# An antibody Fv against an RNA-binding protein from Chitinophagaceae

The binder covers an aromatic-rich surface of an RNA-binding protein from Chitinophagaceae, spanning parts of two helices and a pair of strands. Tyrosines and phenylalanines sit there beside exposed backbone, an arginine and a glutamate.

Target sequence: MNIKVSNLNRLTTVQHLLNLFVPFGVVQSVKIVKKDITGRSQGTGYVKMDRFSGNSAINGLNYFRFMNFYIEVSEAPM

Starting design: VH: EVQLQQSGPELVKPGASVKISCKASGYGSTQGDINWMKQSPEKSLEWIGEIDISDGKTTDNQKFKAKATLTVDKSSSTAYMQLKSLTSEDSAVYYCARNLGRYWGQGTSVTVSS VL: DIVLTQSPASLAVSLGQRATISCRASESLVSNGKNRLQWYQQKPGQPPKVLIYAASKLESGVPARFSGSGSGTDFSLNIHPVEEDDIAMYFCQQNATERFTFGGGTKLEIK

The two are predicted to dock like this:
Amino acid sequence: MNIKVSNLNRLTTVQHLLNLFVPFGVVQSVKIVKKDITGRSQGTGYVKMDRFSGNSAINGLNYFRFMNFYIEVSEAPM
Amino acid sequence: EVQLQQSGPELVKPGASVKISCKASGYGSTQGDINWMKQSPEKSLEWIGEIDISDGKTTDNQKFKAKATLTVDKSSSTAYMQLKSLTSEDSAVYYCARNLGRYWGQGTSVTVSS
Amino acid sequence: DIVLTQSPASLAVSLGQRATISCRASESLVSNGKNRLQWYQQKPGQPPKVLIYAASKLESGVPARFSGSGSGTDFSLNIHPVEEDDIAMYFCQQNATERFTFGGGTKLEIK
């Protein structure tokens, strides 16, 4: 399943996001979306996990306070 | 499996202080938010403040700044709220919550009797 | 602080009918493109339970007869069809700012 994470602190790295999700299961991939040619983070990331681990992560992490922001975690359409 | 366990009911005299605990368990118990709410009988909820478990930083409602002090013991994943100089107006049920109110403790009843 | 005004204060509805509860905010609850409003159900002796987040999104495990709508400053909670298990207090809450506030609550009864 593909998981969308939004309202991330702009300082959140791939490693931060990986560490956040690993307690729920095997993380297949992690990426942070860049807005433009500057490479600056848009506060959005994507995590791929199996469906069981991904549903557990969504339940545990939706509205979790991470790096001073309440993050939003949901299943992405694609 | 995120859970919040609060300390038991308190019956106290006016002028006393009380310290309510809220132990977090499950994922993320060493970080994240604890929000505190007051609910007087037959009344809506009032937000008291928020504490970050990882660094102990607070955001306080000014109405409660002189009344309530929020602290945390990260090693036990336990947040505390101390209420001081108690009056009958402080009689209420106090709740802790995480993930913006997606998880709540069971509540702690505080009764201030004259 | 953002003031939330709920109406009505109490509501009596027949089983199987629709209950509608209004929440009006003193200023817009839009933050980062989302309406930052939650709806809670509270039964006697229990903590509040979230039903709806982001104004219209159903919390996991909440029956589909609950729905939320509205944007900006005007929001509604709908319960259709009303069941006996829905007898409770209902609150709206904003998290558009760091200083959370709650509506005054609505008591739902079966007539």

All structures and binding outcomes here come from computation, with no experimental measurement behind them. Binder residues are marked heavy or light and numbered sequentially along each chain, not by an antibody scheme; residues without a chain name belong to the target. Each trial mutates the reference, the best design so far, and is compared with it.

## Heavy L100G

Heavy L100, in CDR-H3, packs against Y63 and Y70. With glycine in its place, the design is expected to be a weaker binder. No reliable pose emerges, probably because the two rings lose a hydrophobic partner and the loop gains flexibility.

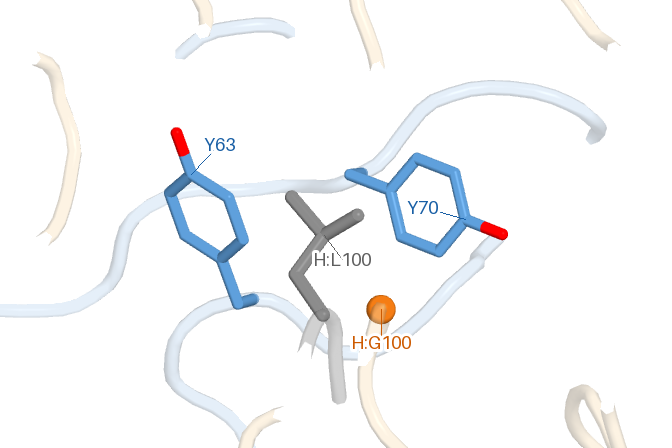
Heavy L100G beside Y63 and Y70, with the old side chain gray, the new one orange and target residues blue. Only one of the repeated predictions is pictured each time, with dashes for its possible hydrogen bonds; the text follows the consensus of the predictions, so the two can differ.

## Heavy N35R and E50D

Heavy N35 (CDR-H1) and heavy E50 (CDR-H2) both hydrogen-bond to Y70. The glutamate also packs against Y70 and R65 and forms a salt bridge with R65. Predicted binding is about unchanged, and the reference stays. The new arginine keeps a bond to Y70, while the shorter aspartate only grazes both residues. Heavy D52, which also pairs with R65, may cushion the loss.

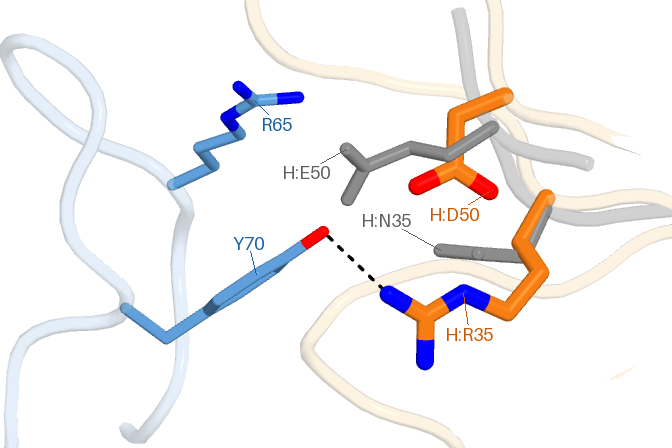
Heavy N35R and E50D with R65 and Y70.

## Heavy Y27F and R98Q

Heavy Y27, in CDR-H1, hydrogen-bonds to the L20 backbone and rests on P23, F24 and L61. Heavy R98, at the base of CDR-H3, only brushes F64. A much weaker binder is expected, and its placement is uncertain. The pair removes a hydroxyl and a charge that might support the loop, and their effects cannot be separated.

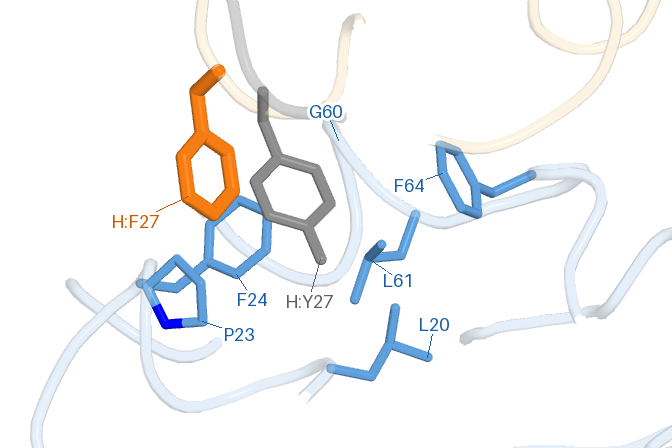
Heavy Y27F, overlaid on the reference pose, near L20, P23, F24 and L61.

## Light Y53L and A96L

Light Y53, a framework residue, packs against Y63, while light A96 in CDR-L3 makes no lasting target contact. This variant is expected to be a stronger binder and becomes the reference. Light L53 still packs on Y63, light L96 stays off the target, and light E98 gains a salt bridge to R65. A small shift in CDR-L3 or in docking may explain the gain, but neither mutation can be credited alone.

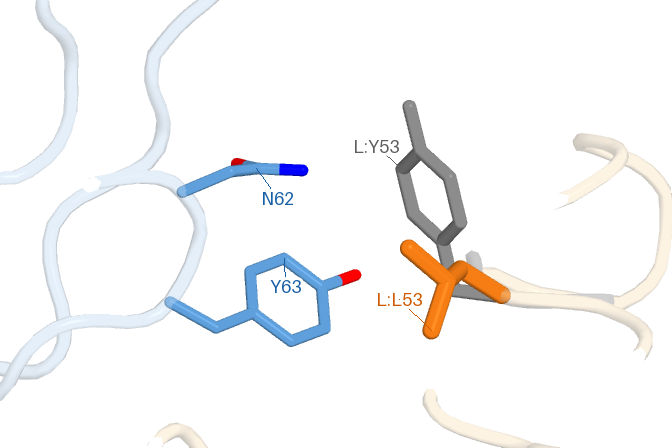
Light Y53L beside N62 and Y63.

## Heavy R102Q and light F100I

Heavy R102, in CDR-H3, hydrogen-bonds to the backbones of N59 and N62 and to the N59 side chain, and packs against N62 and Y63. Light F100 in CDR-L3 now only skims Y70. Together the mutations are expected to give a much weaker binder.

The glutamine keeps the N62 backbone bond and the Y63 packing but loses N59. The isoleucine has no stable contact, and heavy N99 stops packing on F64. Glutamine's shorter reach and fewer hydrogen-bond donors plausibly contribute.

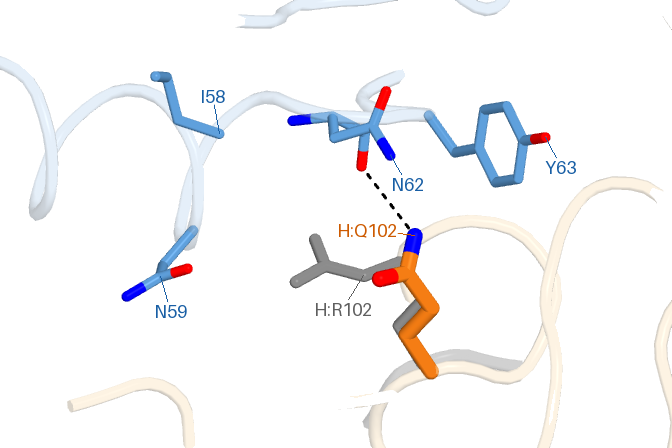
Heavy R102Q with N59, N62 and Y63.

## Heavy R102G

Here heavy R102, with its links to N59, N62 and Y63, is the only residue changed. The expectation is a far weaker binder, for which no dependable pose is found. This isolates the arginine and suggests an anchoring role: its guanidinium can donate several hydrogen bonds while its long stem supplies packing.

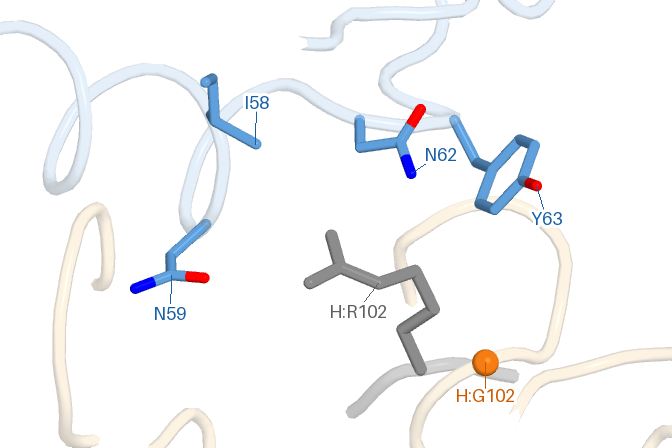
Heavy R102G beside N59, N62 and Y63.

## Heavy G28N and R102L

Heavy G28 in CDR-H1 lies at the edge of F64, and heavy R102 holds N59, N62 and Y63. The pair is expected to make a weaker binder. The asparagine packs on F64, and the leucine retains packing on N62 and Y63 without any hydrogen bonds. Heavy Y27 also loses P23, heavy N35 its bond to Y70, and light L53 its contact with Y63. Packing alone seems unable to replace the arginine's polar network.

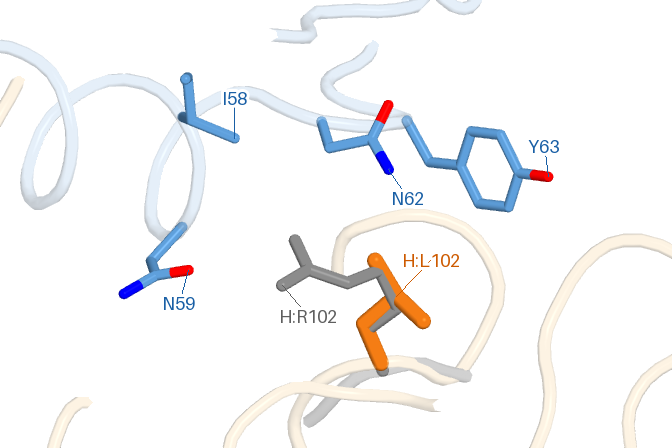
Heavy R102L with N59, N62 and Y63.

## Heavy Q31F

Heavy Q31, in CDR-H1, packs against F64. Putting phenylalanine there is expected to produce a much weaker binder. The new ring still packs on F64, so the contacts do not explain the drop. An aromatic target residue does not necessarily favor an aromatic partner.

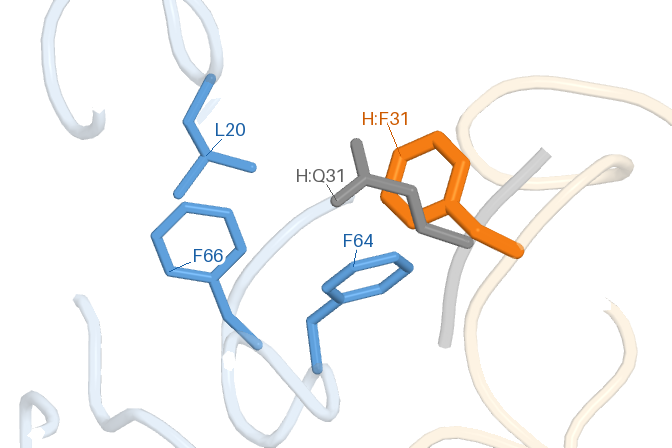
Heavy Q31F near L20, F64 and F66.

## Heavy N99I and L100F

In CDR-H3, heavy N99 hydrogen-bonds to the backbones of G60 and N62 and packs on Y63 and F64. Its neighbor heavy L100 lies against Y63 and Y70. The double mutant is expected to be a far weaker binder and has no well-defined pose. Isoleucine cannot form side-chain hydrogen bonds, a likely cause, though the phenylalanine's share is unknown.

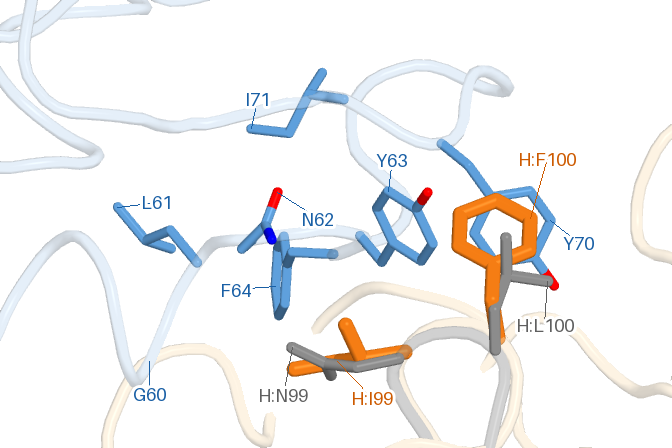
Heavy N99I and L100F, overlaid on the reference pose, with G60, N62, Y63, F64 and Y70.

## Heavy N99D

This mutation keeps the shape of heavy N99, the partner of the G60 and N62 backbones, but turns its amide into a carboxylate. A much weaker binder is expected, again without a trustworthy pose. Aspartate lacks the amide's hydrogen-bond donor and would bring a negative charge near backbone carbonyls, so matching the shape appears insufficient.

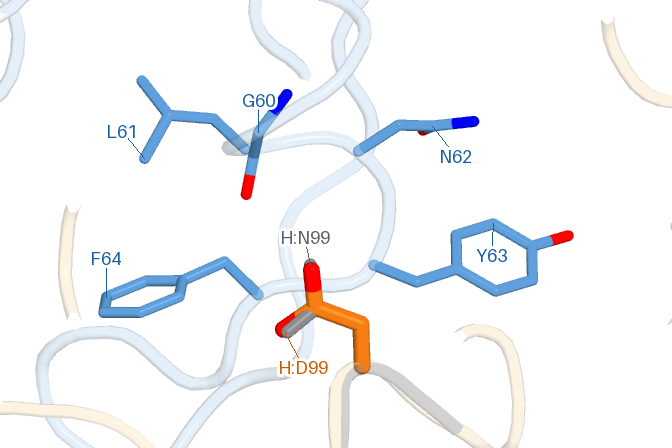
Heavy N99D, overlaid on the reference pose, near G60, N62, Y63 and F64.

## Heavy R98M and L100R

Heavy R98 has marginal contact with F64, and heavy L100 packs against Y63 and Y70. The resulting design is expected to be a far weaker binder, with its docking unresolved. Burying a charge between the tyrosines could be costly, as could losing any support heavy R98 gives the loop.

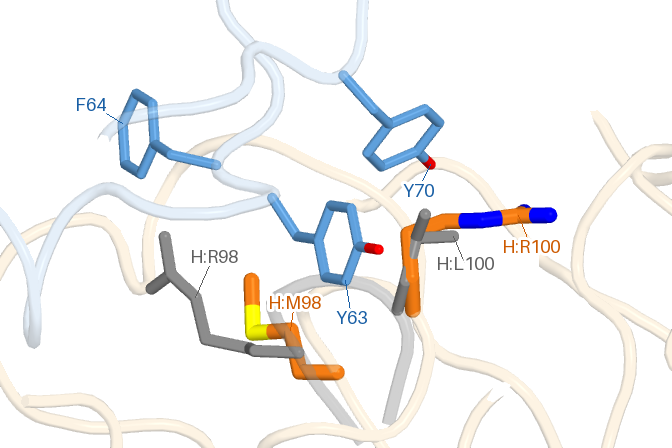
Heavy R98M and L100R with Y63, F64 and Y70.

## Heavy N35S and R98H

Heavy N35 hydrogen-bonds to Y70, while heavy R98 just reaches F64. These mutations are expected to yield a much weaker binder, and the model cannot place it reliably. Serine may be too short to reach Y70. All three variants that replace heavy R98 lose their pose, which suggests a structural role, although each carries a second mutation.

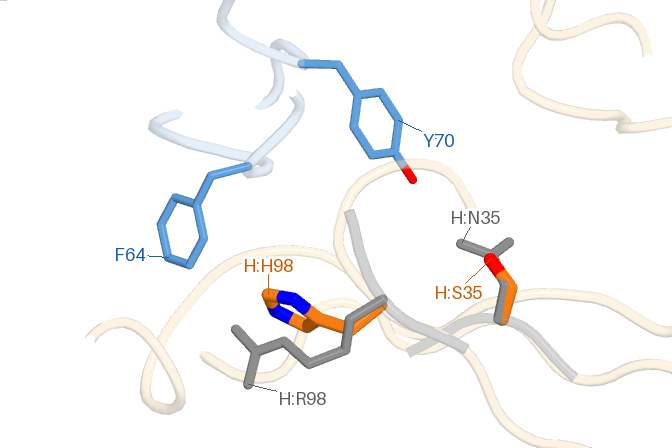
Heavy N35S and R98H, overlaid on the reference pose, beside F64 and Y70.

## Heavy G32A and N99F

Heavy G32, in CDR-H1, grazes F64 and R65. Heavy N99 bonds to the G60 and N62 backbones and packs on Y63 and F64. Here a weaker binder is expected.

The alanine makes no lasting contact, and the phenylalanine keeps the packing but forms neither bond. Heavy D33 gains a hydrogen bond to Y70, while heavy Q31 leaves F64, heavy E50 stops packing on R65 and heavy Y103 loses its bond to the N59 backbone. Ring packing may partly offset the missing amide.

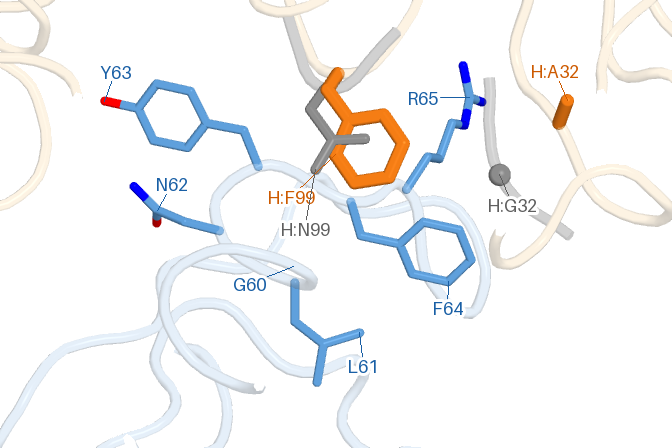
Heavy G32A and N99F with G60, N62, Y63, F64 and R65.

## Heavy N99V and light A54L

Heavy N99 engages G60, N62, Y63 and F64, and light A54 in CDR-L2 sits at the fringe of Y63. This combination is expected to be a far weaker binder. No convincing pose remains. Loss of the amide fits the other results at heavy 99, though the bulkier leucine could also interfere.

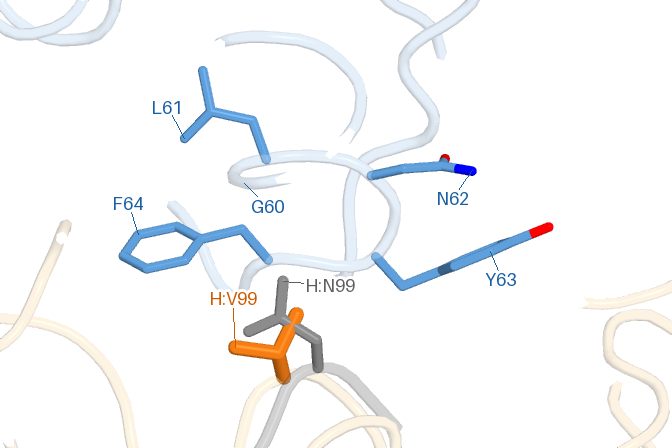
Heavy N99V near G60, N62, Y63 and F64.

## Heavy G28N and L100W

Heavy G28 makes only glancing contact with F64, and heavy L100 packs on Y63 and Y70. The variant is expected to be a stronger binder, so it takes over as the reference. The asparagine packs against F64, and the tryptophan meets both tyrosines. Either the added contact or the broader ring surface could account for the gain.

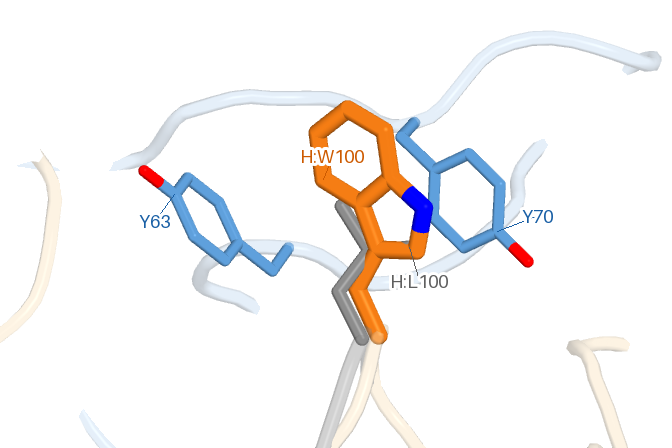
Heavy L100W beside Y63 and Y70.

## Heavy Y27P

In the current reference, heavy Y27 packs on P23 and F24 and no longer bonds to L20. With proline there, a stronger binder is expected, and the mutation is carried forward.

The proline packs only on F24, while neighboring heavy N28 hydrogen-bonds to the L20 backbone in this design. Proline restricts backbone motion and may hold CDR-H1 in a useful shape. The tyrosine is dispensable in this setting, which casts more suspicion on heavy R98Q in the earlier pairing with heavy Y27F.

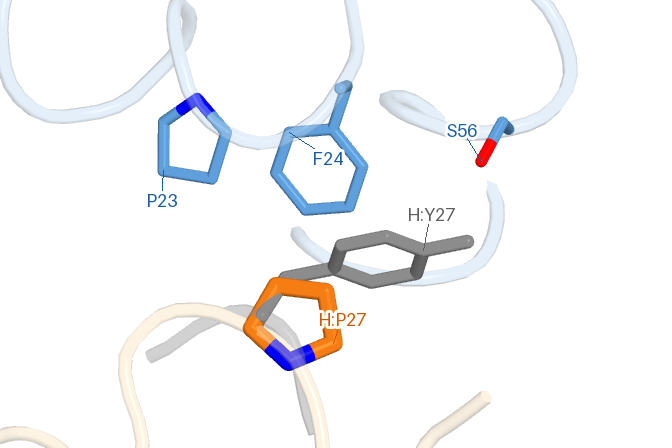
Heavy Y27P with P23 and F24.

## Heavy G32R and W100G

Heavy G32 lightly contacts F64 and R65, and heavy W100 packs against both Y63 and Y70. Changing the two is expected to leave a much weaker binder, with no settled pose. Glycine again removes the tyrosines' packing partner, and the arginine may add crowding or repulsion near R65.

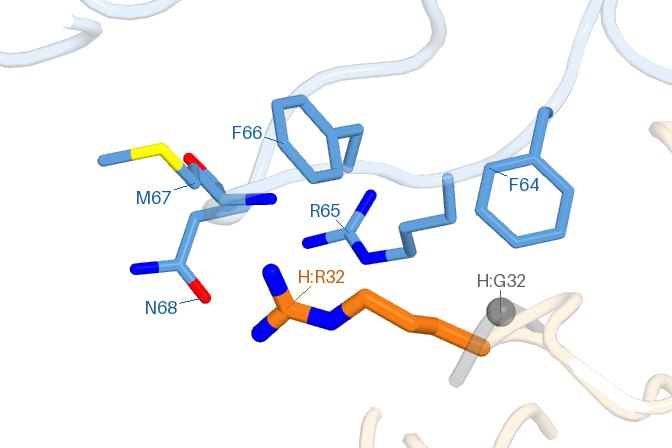
Heavy G32R, overlaid on the reference pose, near F64, R65 and F66.

## Heavy W100L and light E98R

Heavy W100 lies against Y63 and Y70, and light E98 in CDR-L3 forms a salt bridge with R65. The design is expected to be an about equally strong binder, and the reference is retained. Leucine packs on both tyrosines, while the new arginine puts a like charge near R65. Unless the effects cancel, neither the tryptophan nor that salt bridge is essential, which hints that heavy G28N matters in the earlier gain.

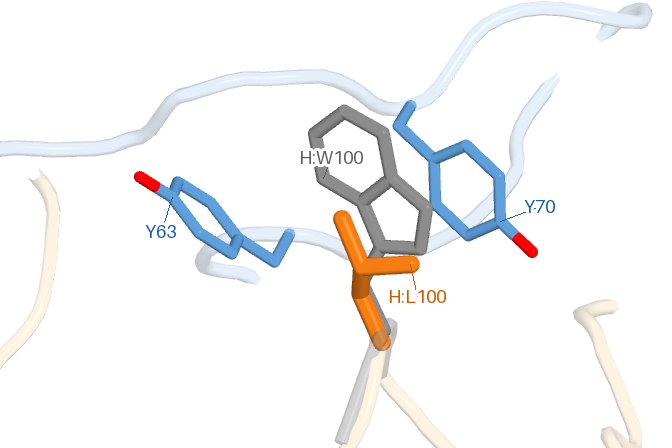
Heavy W100L beside Y63 and Y70.

## The resulting design

The best design carries heavy Y27P, G28N and L100W with light Y53L and A96L. It is expected to be a far stronger binder than the starting design, and its interface is predicted with confidence.

Final sequence: VH: EVQLQQSGPELVKPGASVKISCKASGPNSTQGDINWMKQSPEKSLEWIGEIDISDGKTTDNQKFKAKATLTVDKSSSTAYMQLKSLTSEDSAVYYCARNWGRYWGQGTSVTVSS VL: DIVLTQSPASLAVSLGQRATISCRASESLVSNGKNRLQWYQQKPGQPPKVLILAASKLESGVPARFSGSGSGTDFSLNIHPVEEDDIAMYFCQQNLTERFTFGGGTKLEIK

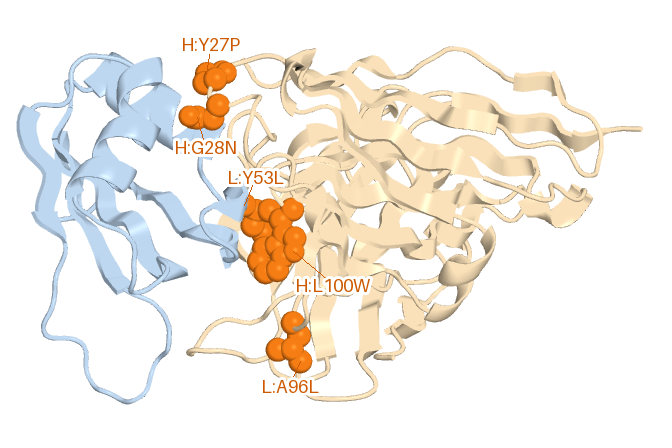
The whole final complex, with the target pale blue, the binder pale orange and side chains that differ from the start as orange spheres.

## What this target wants from a binder

The predictions favor hydrogen-bond donors facing the exposed backbone of N59, G60 and N62. Heavy N99 and R102 fill this role, alongside heavy Y103, and each has a single mutation showing a large predicted loss. Both also pack against Y63. Acidic or nonpolar replacements at heavy 99, and shorter, uncharged ones at heavy 102, are disfavored.

Y63 and Y70 favor a substantial hydrophobic side chain at heavy 100, either leucine or tryptophan, with light L53 adding packing on Y63. Around F24, L20 and F64, the favored CDR-H1 has proline at heavy 27, asparagine at heavy 28 and glutamine at heavy 31.

Complementary charges complete the modelled interface: heavy E50, heavy D52 and light E98 pair with R65, and light K34 and R36 with E72. The R65 side appears to tolerate some change, while the E72 pairs are untested.

The predictions argue against glycine at heavy 100 and phenylalanine at heavy 31. They also favor keeping heavy R98 and G32 despite their slight target contact, though that evidence comes only from paired mutations.